Target, an NAD(P)-binding domain-containing protein from Enterobacteriaceae: MAFLGLGQMGSPMANNLLQKGHSLQVFDVNTQAVDALVTQGATAAQTPAEAAASAEFIITMLPNGDIVRQVLLGEKGVCETVSSDALVIDMSTIHPLETDALIRELQEKGINMMDAPVGRTSVNAIDGTLLILAGGTDEQIARARPILMC

Starting design, a 93-residue minibinder: HHFPEEILASARSARLALEILREIVDRYYPDPAEREEMKRRLGGLPDVFASTEDQSELRRAVVRVYKLAKIGASAEEVRRSLEALADVIEALQ

The predicted pose of the binder on its target:
């Protein structure tokens, strides 16, 4: 499994996946964030393409749509190495039109993509439930459910 | 990282989504009558999630509202997305 983006939300999520026994290849430009995950058992990748090689799931948790596009479709991006059997799950929160364009471009390359931004109720300070707002097909959600429930 | 997690796929998780949506309506509908009317139109969300076999259109509509509000899109864009979501809910009732 590849995890791209180790910021404020991405690093804890990646660590949860490691603690549940998932094999994780991680990428971020912040080498301190990568090193922290490697200490917890992750494998460092030097590029998005390296992280995505042989991965069944590719998770992106990135700051904006321009970075998501660069990581997926840019030089040494995910699309250079990813299997057509893999599922790309973008958990970033970007403009819906950016997501639509990325899904179409990846589909043209035979690559499956869905989005799954994370929402939280701000009204309930007591339990603060996290809601995964999965945007994929019912089949994609069923496949991704074990990963998303981390 | 200890918060409970839900996936938007059921009447229960739709009630959580509805809480988020109501907060968005409060922020983007300053007229109290319009605000309460939009909340009323959205109130069917849990029921249509429970009764709809193919939930993909409904989920996409909810996700669009959330993304536009979260990224700070224009008030017109956010309100239009809420109208579109309400239309989808009403079509499925």
């Amino acid at each position: 499994m590849a995890f791209l983006g180790l910021g404020q939300m991405g690093s804890p999520m990646a660590n949860n996946l490691l603690q549940k026994g998932h094999s994780l290849q991680v990428f971020d430009v912040n080498t301190q964030a990568v090193d922290a995950l490697v200490t917890q058992g992750a494998t460092a990748a030097q590029t998005p393409a390296e992280a995505a090689a042989s991965a069944e799931f590719i998770i992106t948790m990135l700051p904006n749509g321009d970075i998501v596009r660069q990581v997926l479709l840019g030089e040494k991006g995910v699309c250079e190495t990813v299997s057509s059997d893999a599922l790309v799950i973008d958990m970033s929160t970007i403009h819906p039109l950016e997501t639509d364009a990325l899904i179409r471009e990846l589909q043209e390359k035979g690559i499956n993509m869905m989005d799954a931004p994370v929402g939280r109720t701000s009204v309930n300070a007591i339990d603060g439930t996290l809601l995964i707002l999965a945007g994929g097909t019912d089949e994609q959600i069923a496949r991704a459910r074990p990963i998303l429930m981390c | 990282h200890h918060f409970p997690e839900e996936i938007l796929a059921s009447a229960r998780s739709a009630r959580l989504a509805l809480e988020i949506l109501r907060e968005i309506v409060d922020r983007y509908y300053p007229d109290p009558a319009e605000r309460e009317e939009m909340k009323r139109r959205l109130g069917g969300l849990p029921d249509v999630f429970a009764s709809t076999e193919d939930q993909s259109e409904l989920r996409r509509a909810v996700v669009r509202v959330y993304k536009l509000a979260k990224i700070g899109a224009s008030a017109e864009e956010v309100r239009r997305s809420l109208e579109a979501l309400a239309d989808v809910i009403e079509a499925l009732q």

The site centred on the target strand T129–I132, which paired with strand 1 of the binder through backbone hydrogen bonds. Binder helix 1 lay against the target's G119–V123 loop, while helix 3 covered P96, P117 and L133 and reached the acidic D100, D115 and D138. Below, residues numbered 93 or higher are the target's, and the rest are the binder's. All structures and effects on binding were computed predictions, not measurements.

## Trial 1: A9D/I20M/K70M

A9D/I20M/K70M ranked higher than the starting design and became the baseline, the design on which further substitutions were made. In the loop after strand 1, A9 had only grazed target R145, whereas aspartate formed a salt bridge with it. On helix 1, the flexible M20 kept T121 and exchanged G119 and R120 for the hydrophobic L133. On helix 3, M70 lay against T93 as lysine had. Both the charge pair and the nonpolar contact plausibly helped, but neither was tested alone.

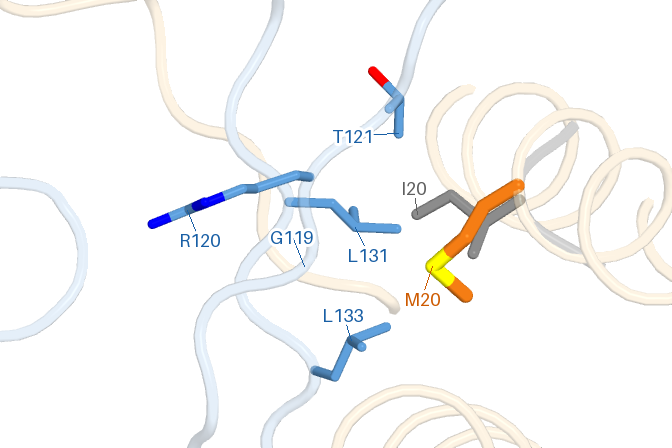
I20M with target G119, R120, T121 and L133, showing the old side chain in gray, the new one in orange and target residues in blue. Dashes in these pictures mark polar contacts in a single prediction; the discussion ignores those that don't recur across predictions.

## Trial 2: L16F

L16F ranked lower than the baseline and was dropped. The helix 1 leucine had skimmed target T121, T129 and L131, and phenylalanine settled against T129. Closer contact did not explain the decline, though the rigid ring may have fitted awkwardly beside the paired strands.

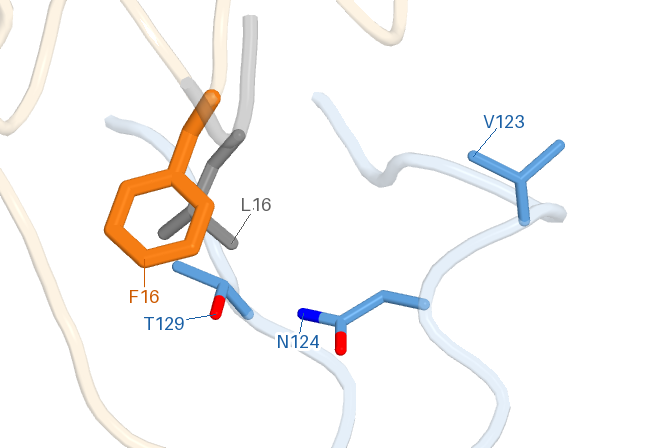
L16F with target V123, N124 and T129.

## Trial 3: D9Q/R59W/V63Y

With D9Q/R59W/V63Y, the design ranked far lower and was discarded. D9 and R59 had formed salt bridges with target R145 and D138, and V63 had nestled against P117 and L133. The variant could not be placed reliably on the target, so its contacts were unknown. It removed two charges and put two large rings on helix 3, where crowding was one possible cause.

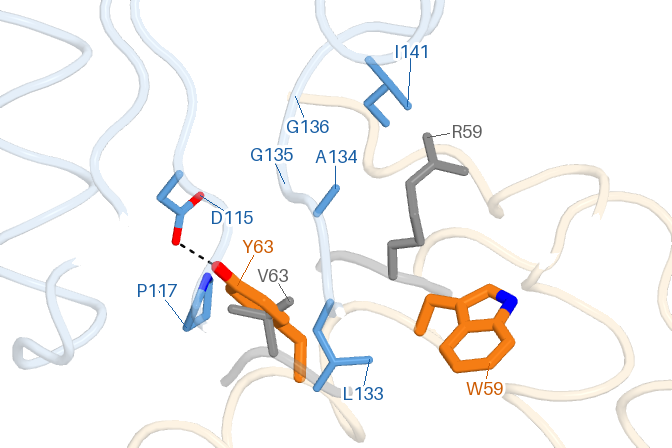
V63Y and R59W with target P117, L133, A134, G136 and I141.

## Trial 4: E5I/I71L

E5I/I71L ranked far lower, leaving the baseline in place. On strand 1, isoleucine turned the glancing contacts of E5 into packing against target I132, M149 and C150. On helix 3, L71 touched T93, I94 and H95 just as I71 had. These contacts offered no clear reason for the fall: added hydrophobic packing did not guarantee a better design.

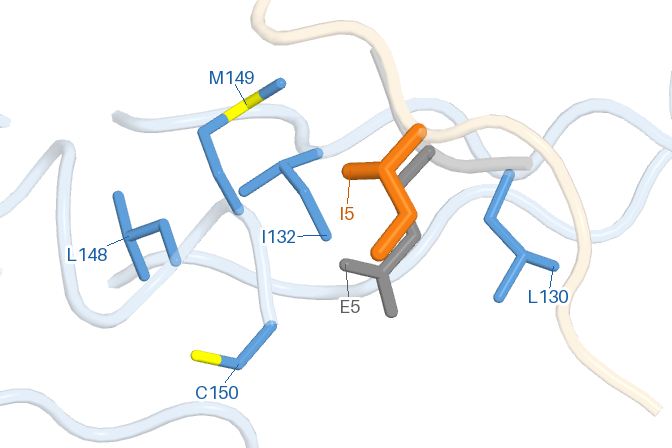
E5I with target L130, I132, M149 and C150.

## Trial 5: F3V/M20K/K67V

The combination F3V/M20K/K67V ranked far lower and was not kept. On helix 3, K67 had hydrogen-bonded to target T99 and formed a salt bridge with D115; valine preserved only the packing against P96 and P117. K20 left T121 and L133 for V123, and residue 3, in the N-terminal loop, shifted from G128 to L130. Losing the charged tip of K67 may have been costly, as may placing a charge where methionine had met L133.

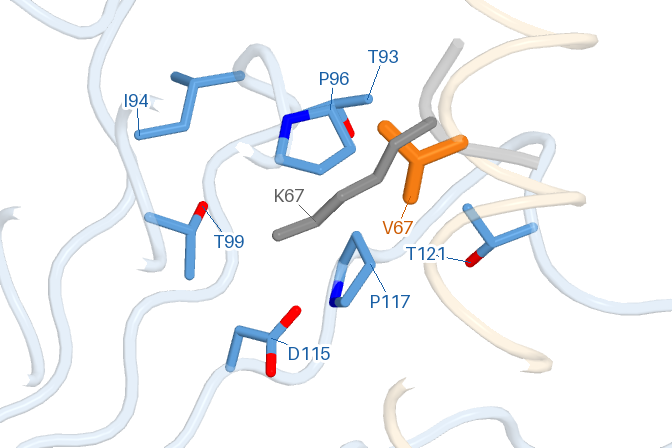
K67V with target P96, T99, D115 and P117.

## Trial 6: F3E/E19P/E23D

F3E/E19P/E23D was set aside after ranking far lower. Residue 3 lost steady contact with the target, and the shorter D23 kept one hydrogen bond to target S122 but lost the one to its backbone. Residue 19 stayed at the margin, although proline, lacking an amide hydrogen, could have distorted helix 1. The strand pairing also lost the bond between E6 and target L130.

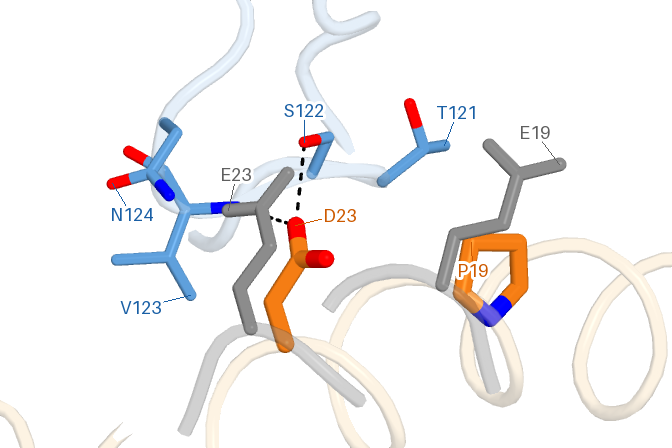
E23D and E19P with target T121, S122, V123 and N124.

## Trial 7: E5R

On its own, E5R ranked higher and gave the new baseline. Where glutamate had made only light contact, arginine lay along target L130, M149 and C150 and hydrogen-bonded to the C150 backbone. Binder Y66 also gained a bond to the R120 backbone. Arginine probably suited this spot because it combines a long nonpolar stem with a tip that donates hydrogen bonds.

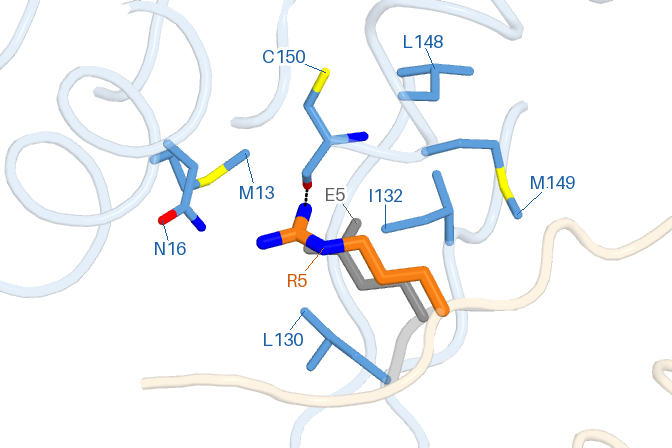
E5R with target L130, I132, L148, M149 and C150.

## Trial 8: P4E/E19A

P4E/E19A ranked about level with the baseline and was not adopted. P4 had made a backbone hydrogen bond with target L130, and E4 added another with G128, while A19 touched I126. Losses elsewhere, including the contact of L8 with L133 and the bond from Y66 to V118, may have offset these gains.

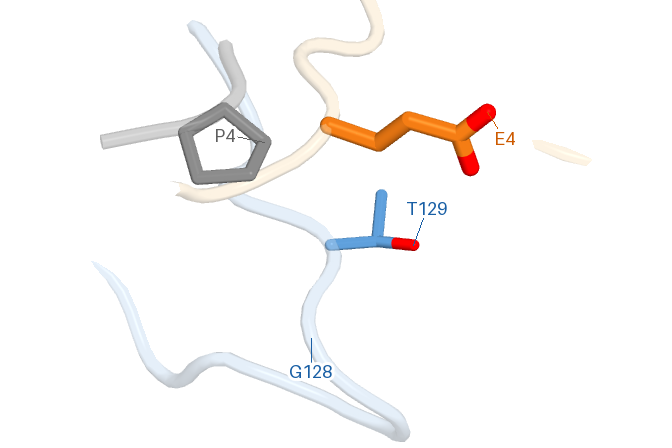
P4E with target G128 and T129.

## Trial 9: F3I/E6D

The ranking hardly moved with F3I/E6D, so the baseline stood. I3 kept target L130 but let go of G128. D6 no longer leaned on T129, yet retained the backbone bonds to L130 and I132, suggesting that the main chain mattered most at this strand position.

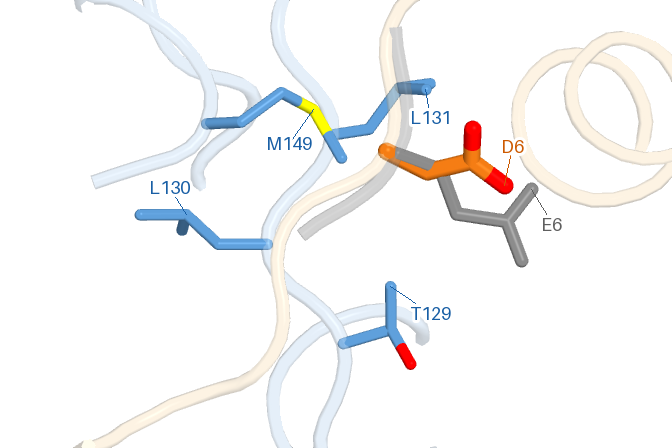
E6D with target T129, L130 and L131.

## Trial 10: P4E/I7V/Y28A

P4E/I7V/Y28A ranked about the same and was not carried forward. E4 again added the backbone bond to target G128. On strand 1, the smaller V7 held I132 but lost R145, L148 and M149. Residue 28 on helix 1 had no lasting target contact in either form. The effects could have cancelled, or each could have been small.

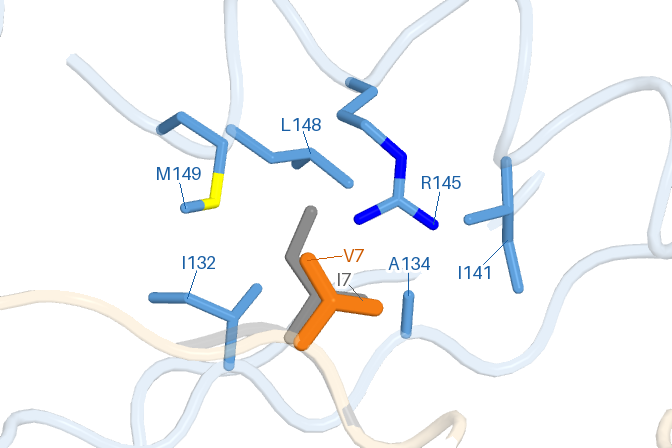
I7V with target I132, R145, L148 and M149.

## Trial 11: R5A/K67I

The pair R5A/K67I ranked far lower and was discarded. No reliable bound arrangement emerged. Alanine could not supply the reach of R5 toward target M149 and C150, nor isoleucine the polar bonds of K67 to T99 and D115. This echoed trial 5, although neither trial changed K67 alone.

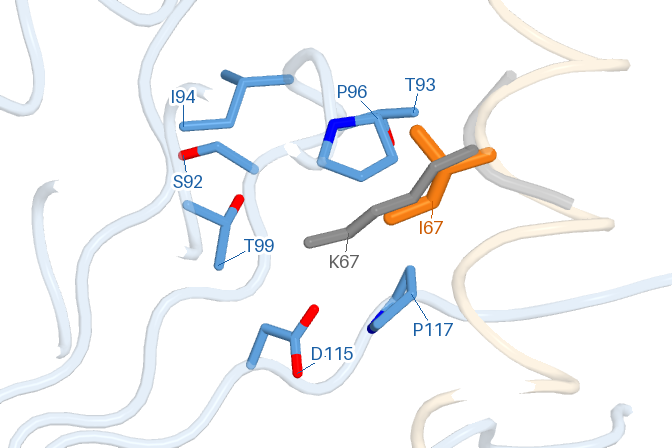
K67I with target P96, T99, D115 and P117.

## Trial 12: E19K/R59H

With E19K/R59H, the design ranked far lower, and the baseline was retained. K19 gained packing against target V123 and a salt bridge with D127. The shorter H59 lost arginine's salt bridge to D138 and its bond to the G136 backbone, and only brushed A134 and I141. Either substitution, or their combination, could have been responsible.

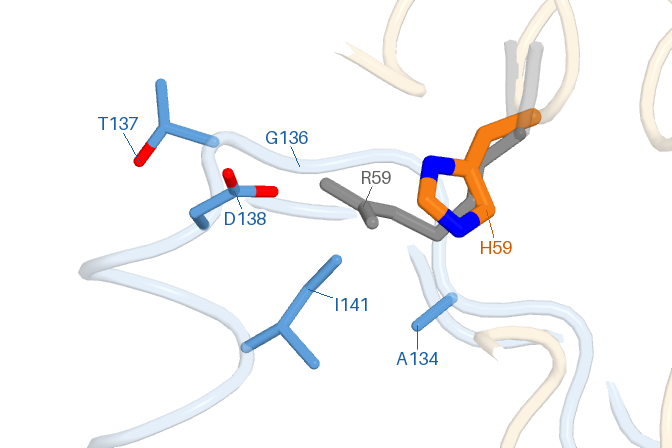
R59H with target A134, G136, D138 and I141.

## Trial 13: I7V

I7V alone ranked on a par with the baseline and was not kept. Valine still met target I132, L148 and M149, giving up only R145. This hydrophobic patch apparently tolerated a branched side chain one carbon smaller.

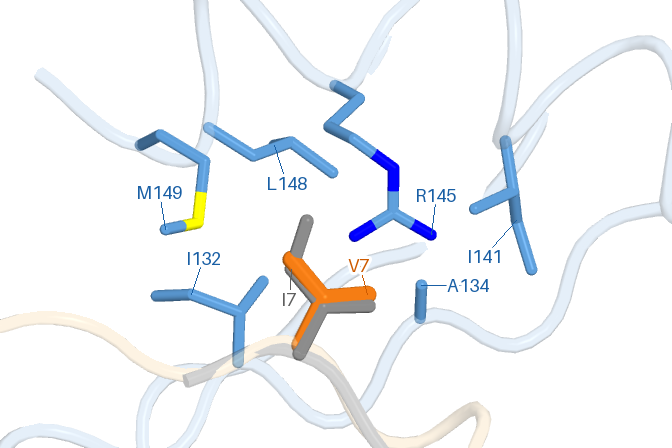
I7V with target I132, I141, R145, L148 and M149.

## Trial 14: R59T

R59T left the ranking essentially unchanged, and arginine stayed. Threonine merely grazed target A134 and G135, losing the links to G136, D138 and I141, and the salt bridge from R64 to D100 also disappeared. The contacts of R59 thus seemed dispensable, making their loss alone an unlikely explanation for trials 3 and 12. A ring at 59, or the accompanying substitutions, remained possible causes.

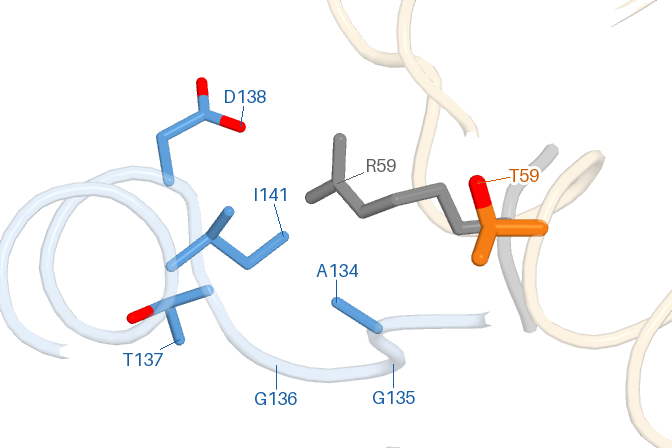
R59T with target A134, G135, G136, D138 and I141.

## Trial 15: P4E/S56G

P4E/S56G ranked higher and became the baseline. E4 extended the strand pairing to target G128, presumably using the amide hydrogen that proline lacks. On helix 3, G56 made only faint contact with G136 and D138, much like serine. Elsewhere, R5 gained I132, and L16 and E19 gained I126, while a few contacts were lost. P4E had brought no net gain with other partners, so glycine may have contributed, perhaps by easing the approach of the helix.

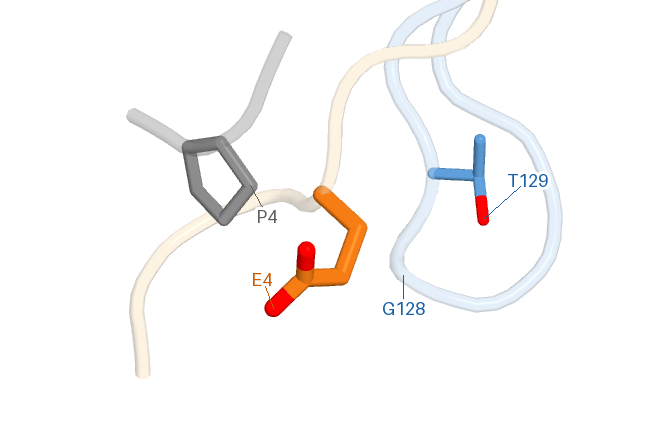
P4E beside target G128 and T129.

## Trial 16: E4D/E53P/Y66F

E4D/E53P/Y66F ranked lower and was dropped. D4 kept the backbone bond to target L130 but not to G128, so an amide hydrogen alone did not secure that bond. On helix 3, Y66 had touched P117, V123, N124 and L133, whereas phenylalanine retained only L133, hinting that the hydroxyl helped position the ring. Loop residue 53 remained at the fringe of D138. The three effects could not be separated.

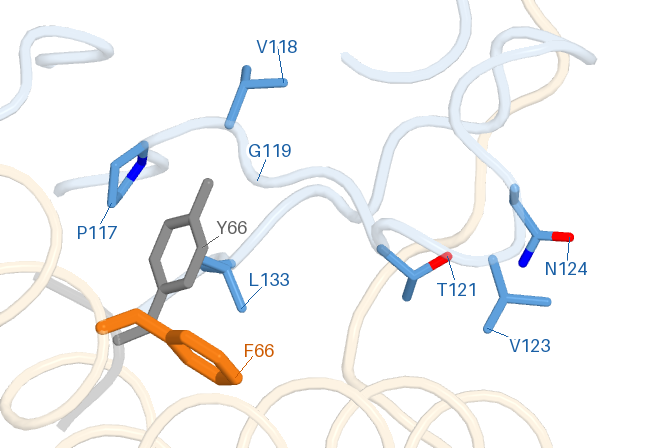
Y66F with target P117, V123, N124 and L133.

## Trial 17: E4P/G56A

The design carrying E4P/G56A ranked lower, so the baseline held. Restoring proline removed the backbone bond to target G128, and A56 only skimmed G136. M20 and Y66 both lost V123, although R60 gained a salt bridge with D100. The result supported E4 and G56 as a pair without showing which mattered more.

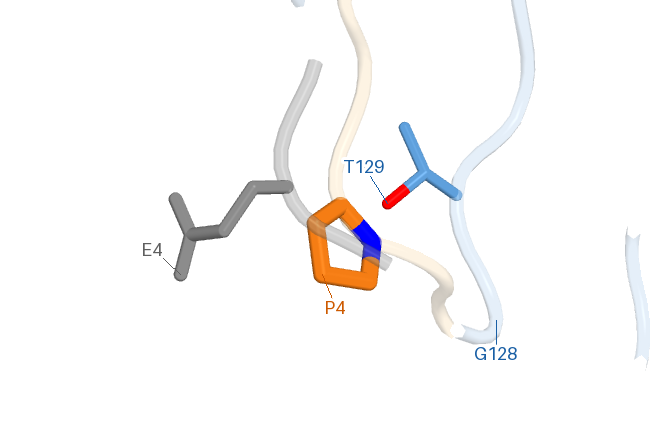
E4P with target G128 and T129.

## The final design

The best design came from trial 15. It carried P4E/E5R/A9D/I20M/S56G/K70M and ranked far higher than the start, with a confidently predicted interface.

Final sequence: HHFEREILDSARSARLALEMLREIVDRYYPDPAEREEMKRRLGGLPDVFASTEDQGELRRAVVRVYKLAMIGASAEEVRRSLEALADVIEALQ

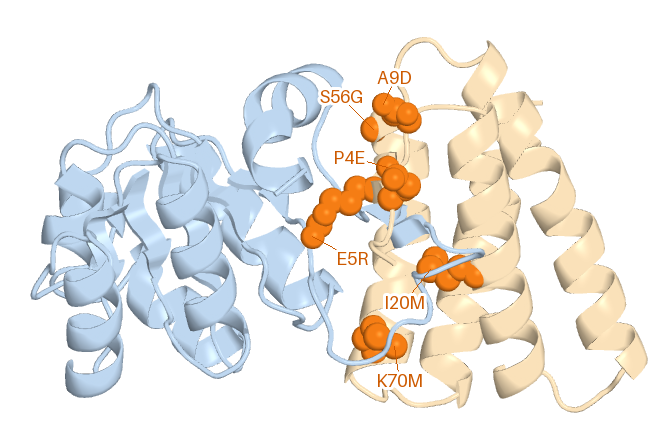
The final complex, with the target in pale blue, the binder in pale orange and side chains that differ from the start as orange spheres.

## What the target wanted

The predictions favored a binder strand, spanning roughly positions 4 to 8, whose backbone paired with target G128, L130 and I132. Arginine at 5 was the only improvement shown in isolation. Glutamate at 4 did well together with glycine at 56, position 6 accepted either acidic residue, and position 7 took isoleucine or valine. Aspartate at 9, near target R145, and methionines at 20 and 70 were favored as a group.

On helix 3, the higher-ranking designs kept V63 and Y66 against target P117 and L133, I71 against T93–H95, and a lysine at 67 reaching T99 and D115. Position 59 accepted threonine as well as arginine.

The predictions disfavored phenylalanine at 16. Other choices to avoid, on the weaker evidence of combined substitutions, included branched hydrophobic residues at 67, rings at 59 or 63, proline at 19 and lysine at 20.